# Tuning a nanobody against a rhodanese domain-containing protein

The target is a rhodanese domain-containing protein, and the binder is a nanobody, a single antibody variable domain.

Target sequence: MGFLDFIFGTKKRQVQDFLDNGAVVLDVRTQREWDKGHIENSKHIPLDDLHNHVNELKQMNKPFVVCCESGIRSAKAAKFLNLNNIEATNGGGWVGLSKKL

Starting nanobody: QVQLVESGGRLVQTGGSLRLSCAASGDVPSIKTVGWFRQAPGKEREFVAAILLRLGLIYYADSVAGRFTISRDNAKNTVALQMNSLKPEDTAIYYCAADLRDTYDGPYDYWGQGTQVTVSS

Co-folded model of the target and the binder:
Amino acid sequence: MGFLDFIFGTKKRQVQDFLDNGAVVLDVRTQREWDKGHIENSKHIPLDDLHNHVNELKQMNKPFVVCCESGIRSAKAAKFLNLNNIEATNGGGWVGLSKKL
Amino acid sequence: QVQLVESGGRLVQTGGSLRLSCAASGDVPSIKTVGWFRQAPGKEREFVAAILLRLGLIYYADSVAGRFTISRDNAKNTVALQMNSLKPEDTAIYYCAADLRDTYDGPYDYWGQGTQVTVSS
């Protein structure tokens, strides 16, 4: 109970802290997935193309909450962005993330 | 109750663009979902796009995905449908619909009268 509740609670607080600091929602799903539906006003860059957008994202000077379908691709994207000095956190699946916004 | 009025339907050429608007009046704060539907001659009414207003979730039918964009203007109580890369198959009466639930796949309670979109070859 305690440790897992702490871990999940810390994750929710981290996403909320990012949003409170003006984070942009970044959806890293494929173009086909995005075209079928997404969060209003989110930014879209497929994971496989993300490396081509590092300078663009740095110029935005915003933290990012990254989402995908289930959280796996968004975890990879968040790690990549942080390694490139872009503040990012994993927001999980896009439908679930919409409920936190 | 809620009233919906569509506007913007007209004749355009294949490959063209058109923007439809849906104005809501009445008990607007109770609206949770706005959708666009269309009905071509001899066909059943079909889903086009929806926005869940509180959740900010947007959905599109496969036939329009990537070509149509739904958006809203809360200050004007309007929802728009930007239609790009239009095809003759998009010819239909387009209806705006509103629902009081946070789902897009249920029956909608309120409907506009429709606006005709015709796409010529």

Residues are numbered sequentially along each chain, not by an antibody scheme. The site on the target comprises a strand from Gly37 to Glu40 and helical segments bearing Asp35, Lys36, Trp94, Val95, Ser98 and Lys99. The nanobody meets it with its CDR2 loop and nearby framework.

Everything said here about structures and binding comes from computation, not measurement. Each mutant is compared with the reference, the best design so far.

## 1. S30N/V34M

For binding to the target, S30N/V34M is predicted to be beneficial. Neither CDR1 position makes a lasting target contact before or after, so the contacts do not explain the gain, and neither edit can be credited alone. Both enter the reference.

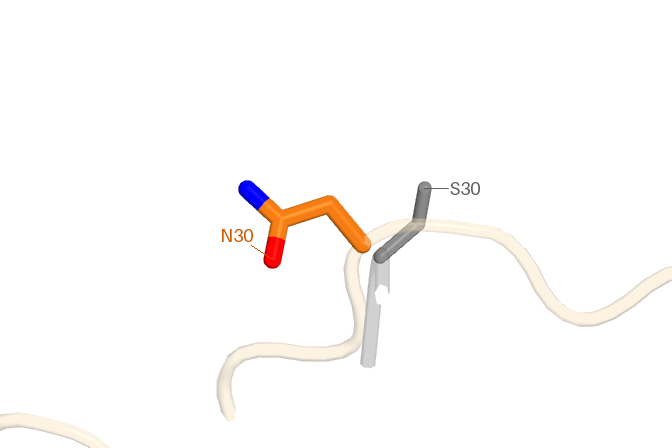
S30N, with no target residue near enough to draw; close-ups show old side chains in gray, new ones in orange and target residues in blue. Here and below, any dashes link polar atoms that lie close in one sampled model; only those that persist from model to model count as bonds in the text.

## 2. L55F

With L55F, the binder is expected to bind more avidly. Leucine and phenylalanine at this CDR2 position both rest against target Lys99, but the broad ring probably covers the lysine's hydrocarbon stem better. Phe55 joins the reference.

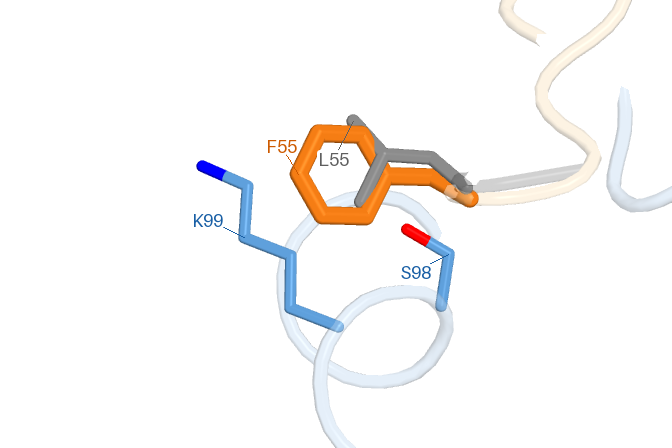
L55F beside target Ser98 and Lys99.

## 3. F55Y/G56F

In silico, F55Y/G56F should lower affinity. Tyr55 still lies against target Lys99, while Phe56 keeps the backbone hydrogen bond to target Glu40 and also reaches Leu101. An added contact is thus no guarantee of improvement: the new hydroxyl, or bulk in place of flexible glycine, may cost more. The reference stands.

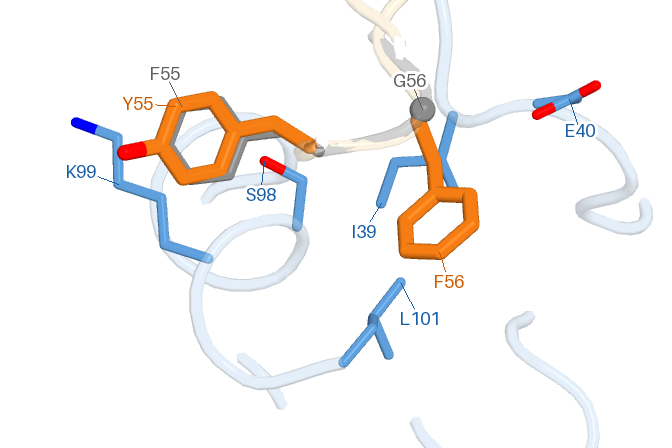
F55Y/G56F with target Ile39, Glu40, Ser98, Lys99 and Leu101.

## 4. F55N/L57S

For modelled binding, F55N/L57S is very harmful. In the reference, Phe55 meets target Lys99, and Leu57 nestles against target Trp94, Val95 and Ser98. The mutant cannot be placed reliably on the target, plausibly because small polar side chains cannot replace that nonpolar surface. Neither edit is kept.

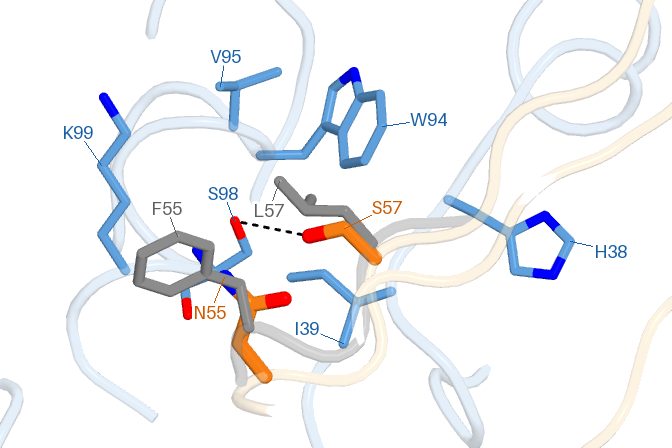
F55N/L57S near target Trp94, Val95, Ser98 and Lys99.

## 5. F55L/D105P

With F55L/D105P, the binder is predicted to bind much as before. Leu55 retains the contact with target Lys99, and CDR3 position 105 has no stable partner on the target either way. Since phenylalanine outperformed leucine earlier, Pro105 may be offsetting the reversal, though it is not tested alone. The reference is unchanged.

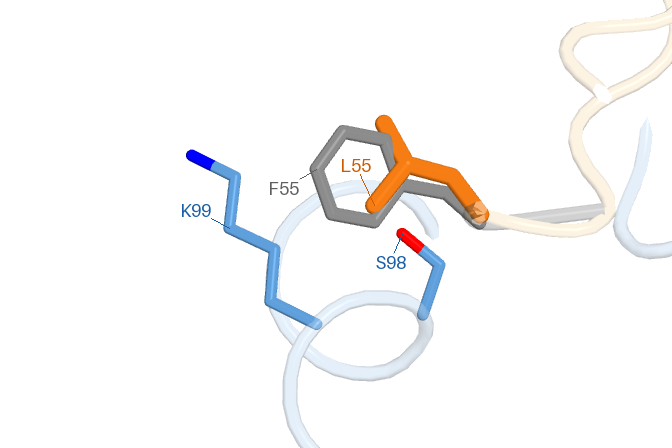
F55L beside target Ser98 and Lys99.

## 6. I51S/Y59I

In silico, I51S/Y59I should sharply lower affinity. The edits remove CDR2 side chains that lean on the target, Ile51 on Glu40 and Tyr59 on Trp94, and no trustworthy binding arrangement emerges. Losing the aromatic contact with tryptophan is a plausible cause, but Ser51 may contribute. The mutant is dropped.

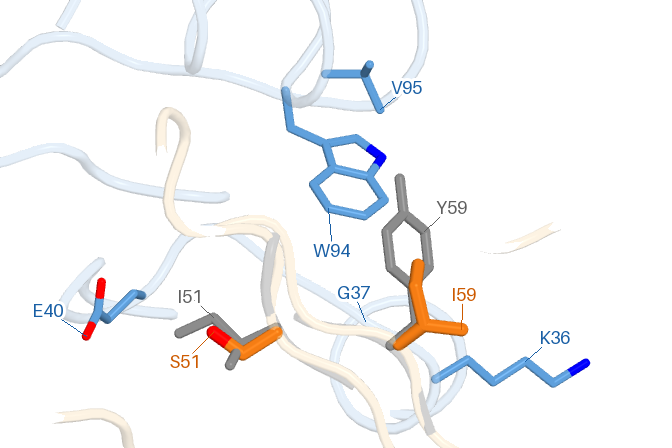
I51S/Y59I laid onto the reference pose, near target Lys36, Glu40 and Trp94.

## 7. P107E

For binding to the target, P107E is computed to be very harmful. Neither residue at this CDR3 position holds a target contact, yet the nanobody shifts on the site. Proline restricts the backbone, so its loss may act indirectly through loop shape. Pro107 stays.

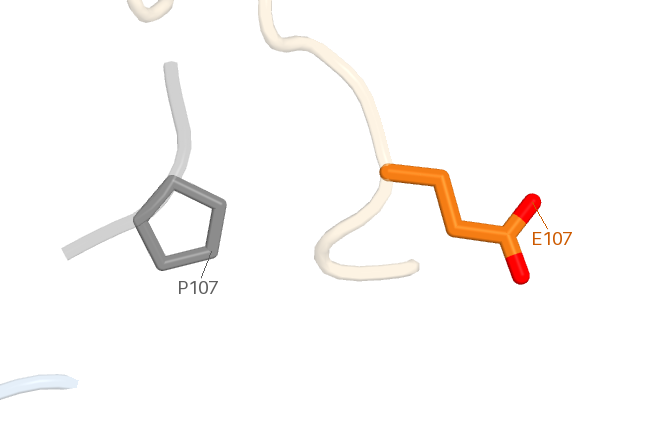
P107E, with the old binder laid onto the new pose and no target residue near enough to draw.

## 8. Y104R

With Y104R, the binder is expected to bind far less avidly. Tyr104 in CDR3 has no consistent contact with the target, but with arginine the nanobody's placement becomes uncertain. Direct contacts offer no explanation; perhaps the ring supports the binder's own structure. Tyr104 is retained.

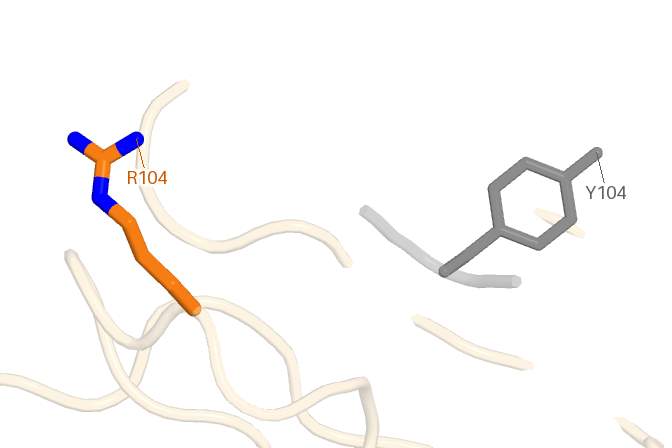
Y104R laid onto the reference pose, with no target residue in drawing range.

## 9. I58L/Y59E

In silico, I58L/Y59E should greatly reduce affinity. Leu58 preserves the backbone hydrogen bond to target His38 and the packing against Glu40, and adds packing against His38. Glu59, however, only grazes target Lys36, Gly37 and Trp94, and binder Leu57 loses target Val95. A short, charged side chain seems a poor substitute for a ring beside tryptophan. The reference stands.

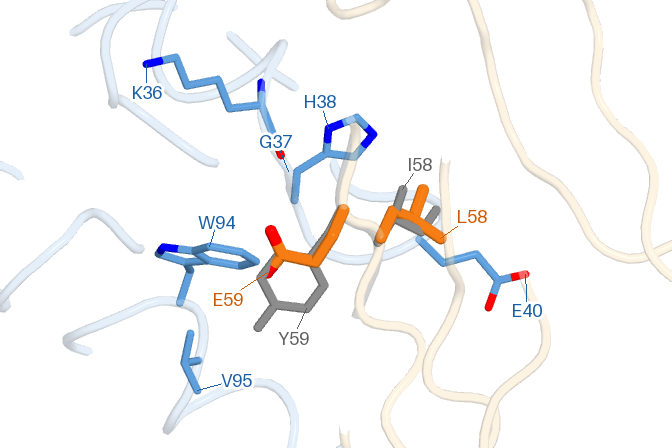
I58L/Y59E with target Lys36, Gly37, His38, Glu40, Trp94 and Val95.

## 10. L100R/G106T

For predicted binding, L100R/G106T is very harmful. Neither CDR3 position engages the target steadily, before or after. Binder Phe55 even gains contact with target Ser98, so the contacts do not account for the loss. A disturbed CDR3 conformation is one possibility. Both edits are discarded.

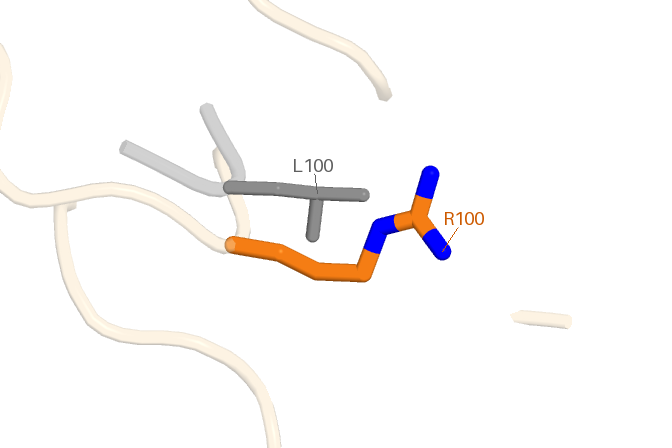
L100R, with no target residue close enough to show.

## 11. I58L/D99S

With I58L/D99S, the binder is predicted to bind more avidly. Leu58 again adds packing against target His38 while keeping its backbone bond there and its contact with Glu40. Position 99 in CDR3 forms no lasting target contact, and binder Ile51 lets go of target Glu40.

Leucine's branching may suit the strand better, or Ser99 may help indirectly. The result also suggests that Glu59 was the liability in mutant 9. Both edits pass into the reference, in which Phe55 touches target Ser98 as well as Lys99.

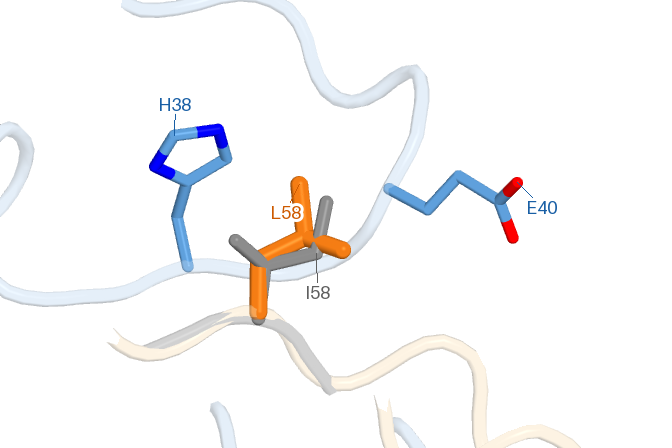
I58L beside target His38 and Glu40.

## 12. F55N/Y59N

In silico, F55N/Y59N should lower affinity steeply. Asn55 gains a hydrogen bond to target Ser98 but gives up Lys99. Asn59 merely brushes target Trp94 and its surroundings, and binder Leu57 loses target Val95. The new polar bond apparently cannot repay the loss of both rings. The mutant is set aside.

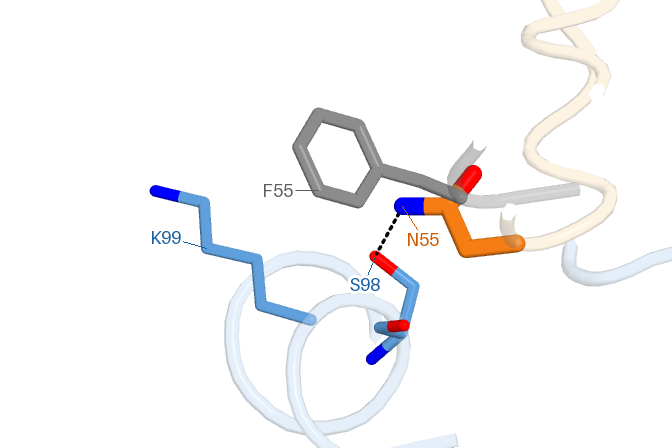
F55N beside target Ser98 and Lys99.

## 13. L57W/Y59W

For modelled binding, L57W/Y59W is very harmful. Trp57 keeps target Trp94 but loses Val95 and Ser98, while Trp59 meets both Trp94 and Lys36. In the binder framework, Asp62 gains packing against that lysine and Tyr60 loses it. The larger rings may be too bulky to fit together here. Neither is adopted.

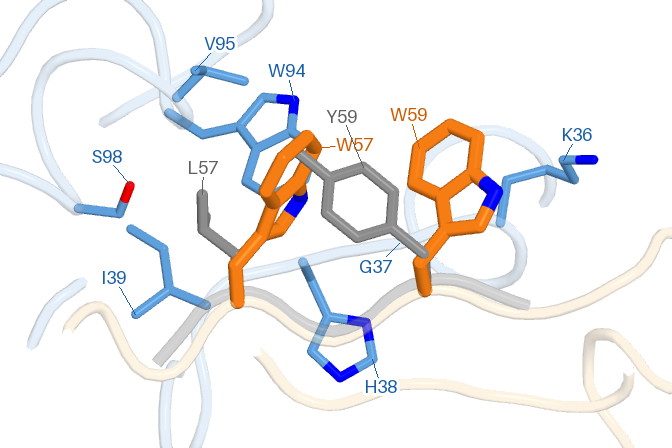
L57W/Y59W near target Lys36, Trp94, Val95 and Ser98.

## 14. Y59R

With Y59R, the binder is expected to bind less avidly. Arg59 still lies against target Trp94, as its long stem and flat charged tip allow. This single edit isolates position 59 and suggests that tyrosine's neutral ring matches the tryptophan better. Tyr59 stays.

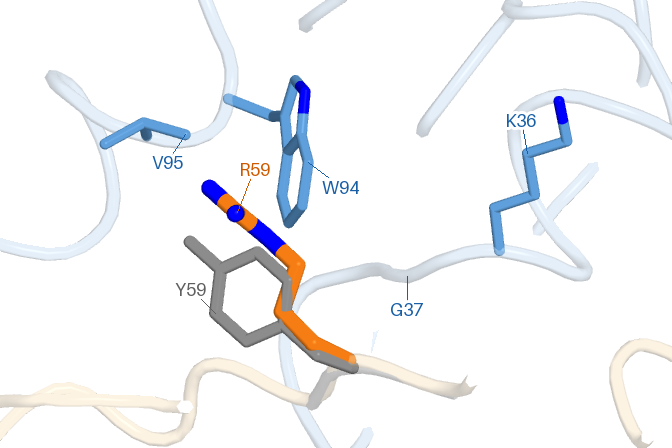
Y59R with target Lys36, Gly37, Trp94 and Val95.

## 15. F55H/Y59M

In silico, F55H/Y59M should weaken affinity greatly. His55 still meets target Ser98 and Lys99, and Met59 still meets target Trp94, so no lost partner explains the drop. A smaller, more polar ring and a flexible chain may simply make poorer versions of the same contacts. The reference holds.

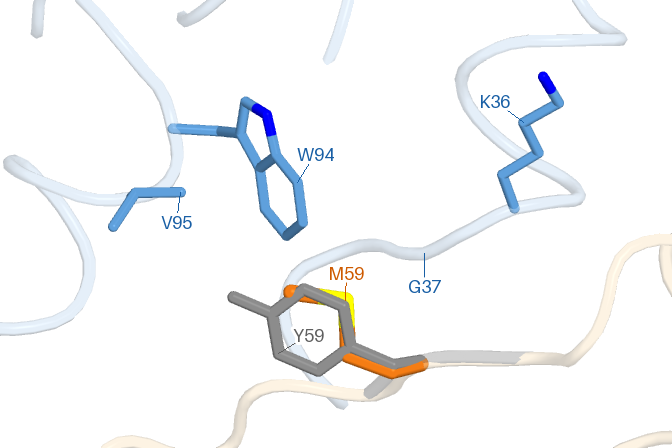
Y59M with target Lys36, Gly37, Trp94 and Val95.

## 16. G56A/Y59E

For binding to the target, G56A/Y59E is predicted to be very harmful. Ala56 keeps the backbone bond to target Glu40, but Glu59 leaves target Trp94 and only skims Lys36 and Gly37. Binder Leu57 again loses target Val95. The resemblance to mutant 9 points to glutamate, without clearing alanine. Neither edit is kept.

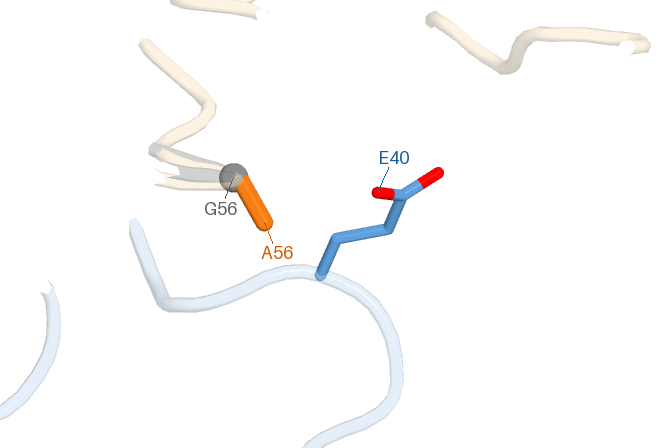
G56A beside target Glu40.

## What the predictions favor

The best design is mutant 11, which carries S30N/V34M/L55F/I58L/D99S. It is predicted to bind far better than the starting nanobody, and its interface is modelled with confidence.

Final nanobody: QVQLVESGGRLVQTGGSLRLSCAASGDVPNIKTMGWFRQAPGKEREFVAAILLRFGLLYYADSVAGRFTISRDNAKNTVALQMNSLKPEDTAIYYCAASLRDTYDGPYDYWGQGTQVTVSS

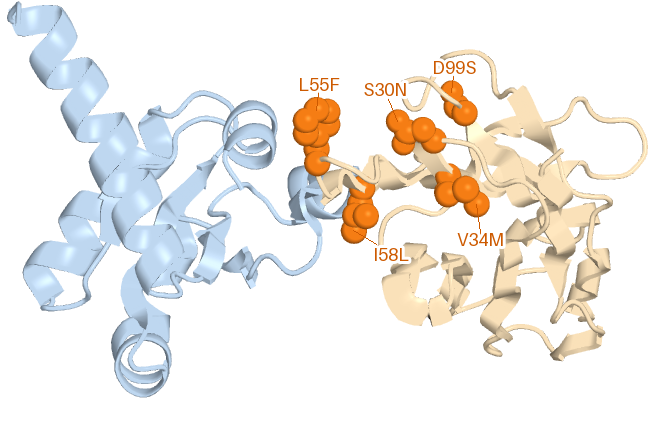
The final complex, with the target in pale blue, the binder in pale orange and side chains that differ from the start as orange spheres.

The predictions favor a binder that lays its backbone along the target's, with Gly56, Leu58 and Tyr60 hydrogen-bonding to target Glu40, His38 and Lys36 respectively. Framework charges, never varied here, flank this pairing: Asp62 forms salt bridges with target Arg32 and Lys36, and Arg72 with target Glu40.

Against the target's helical surface, they favor well-sized, largely nonpolar side chains: phenylalanine at 55 for Ser98 and Lys99, leucine at 57 for Trp94, Val95 and Ser98, and tyrosine at 59 for Trp94. Every mutant replacing Tyr59 fares worse, although only arginine is tested alone.

On the evidence of paired edits, avoid small polar residues at binder positions 55 and 57, tryptophans at both 57 and 59, and replacements for Gly56. Preserve Tyr104 and Pro107 in CDR3, and treat Leu100 and Gly106 cautiously, since edits there can greatly weaken predicted binding even without a steady target contact.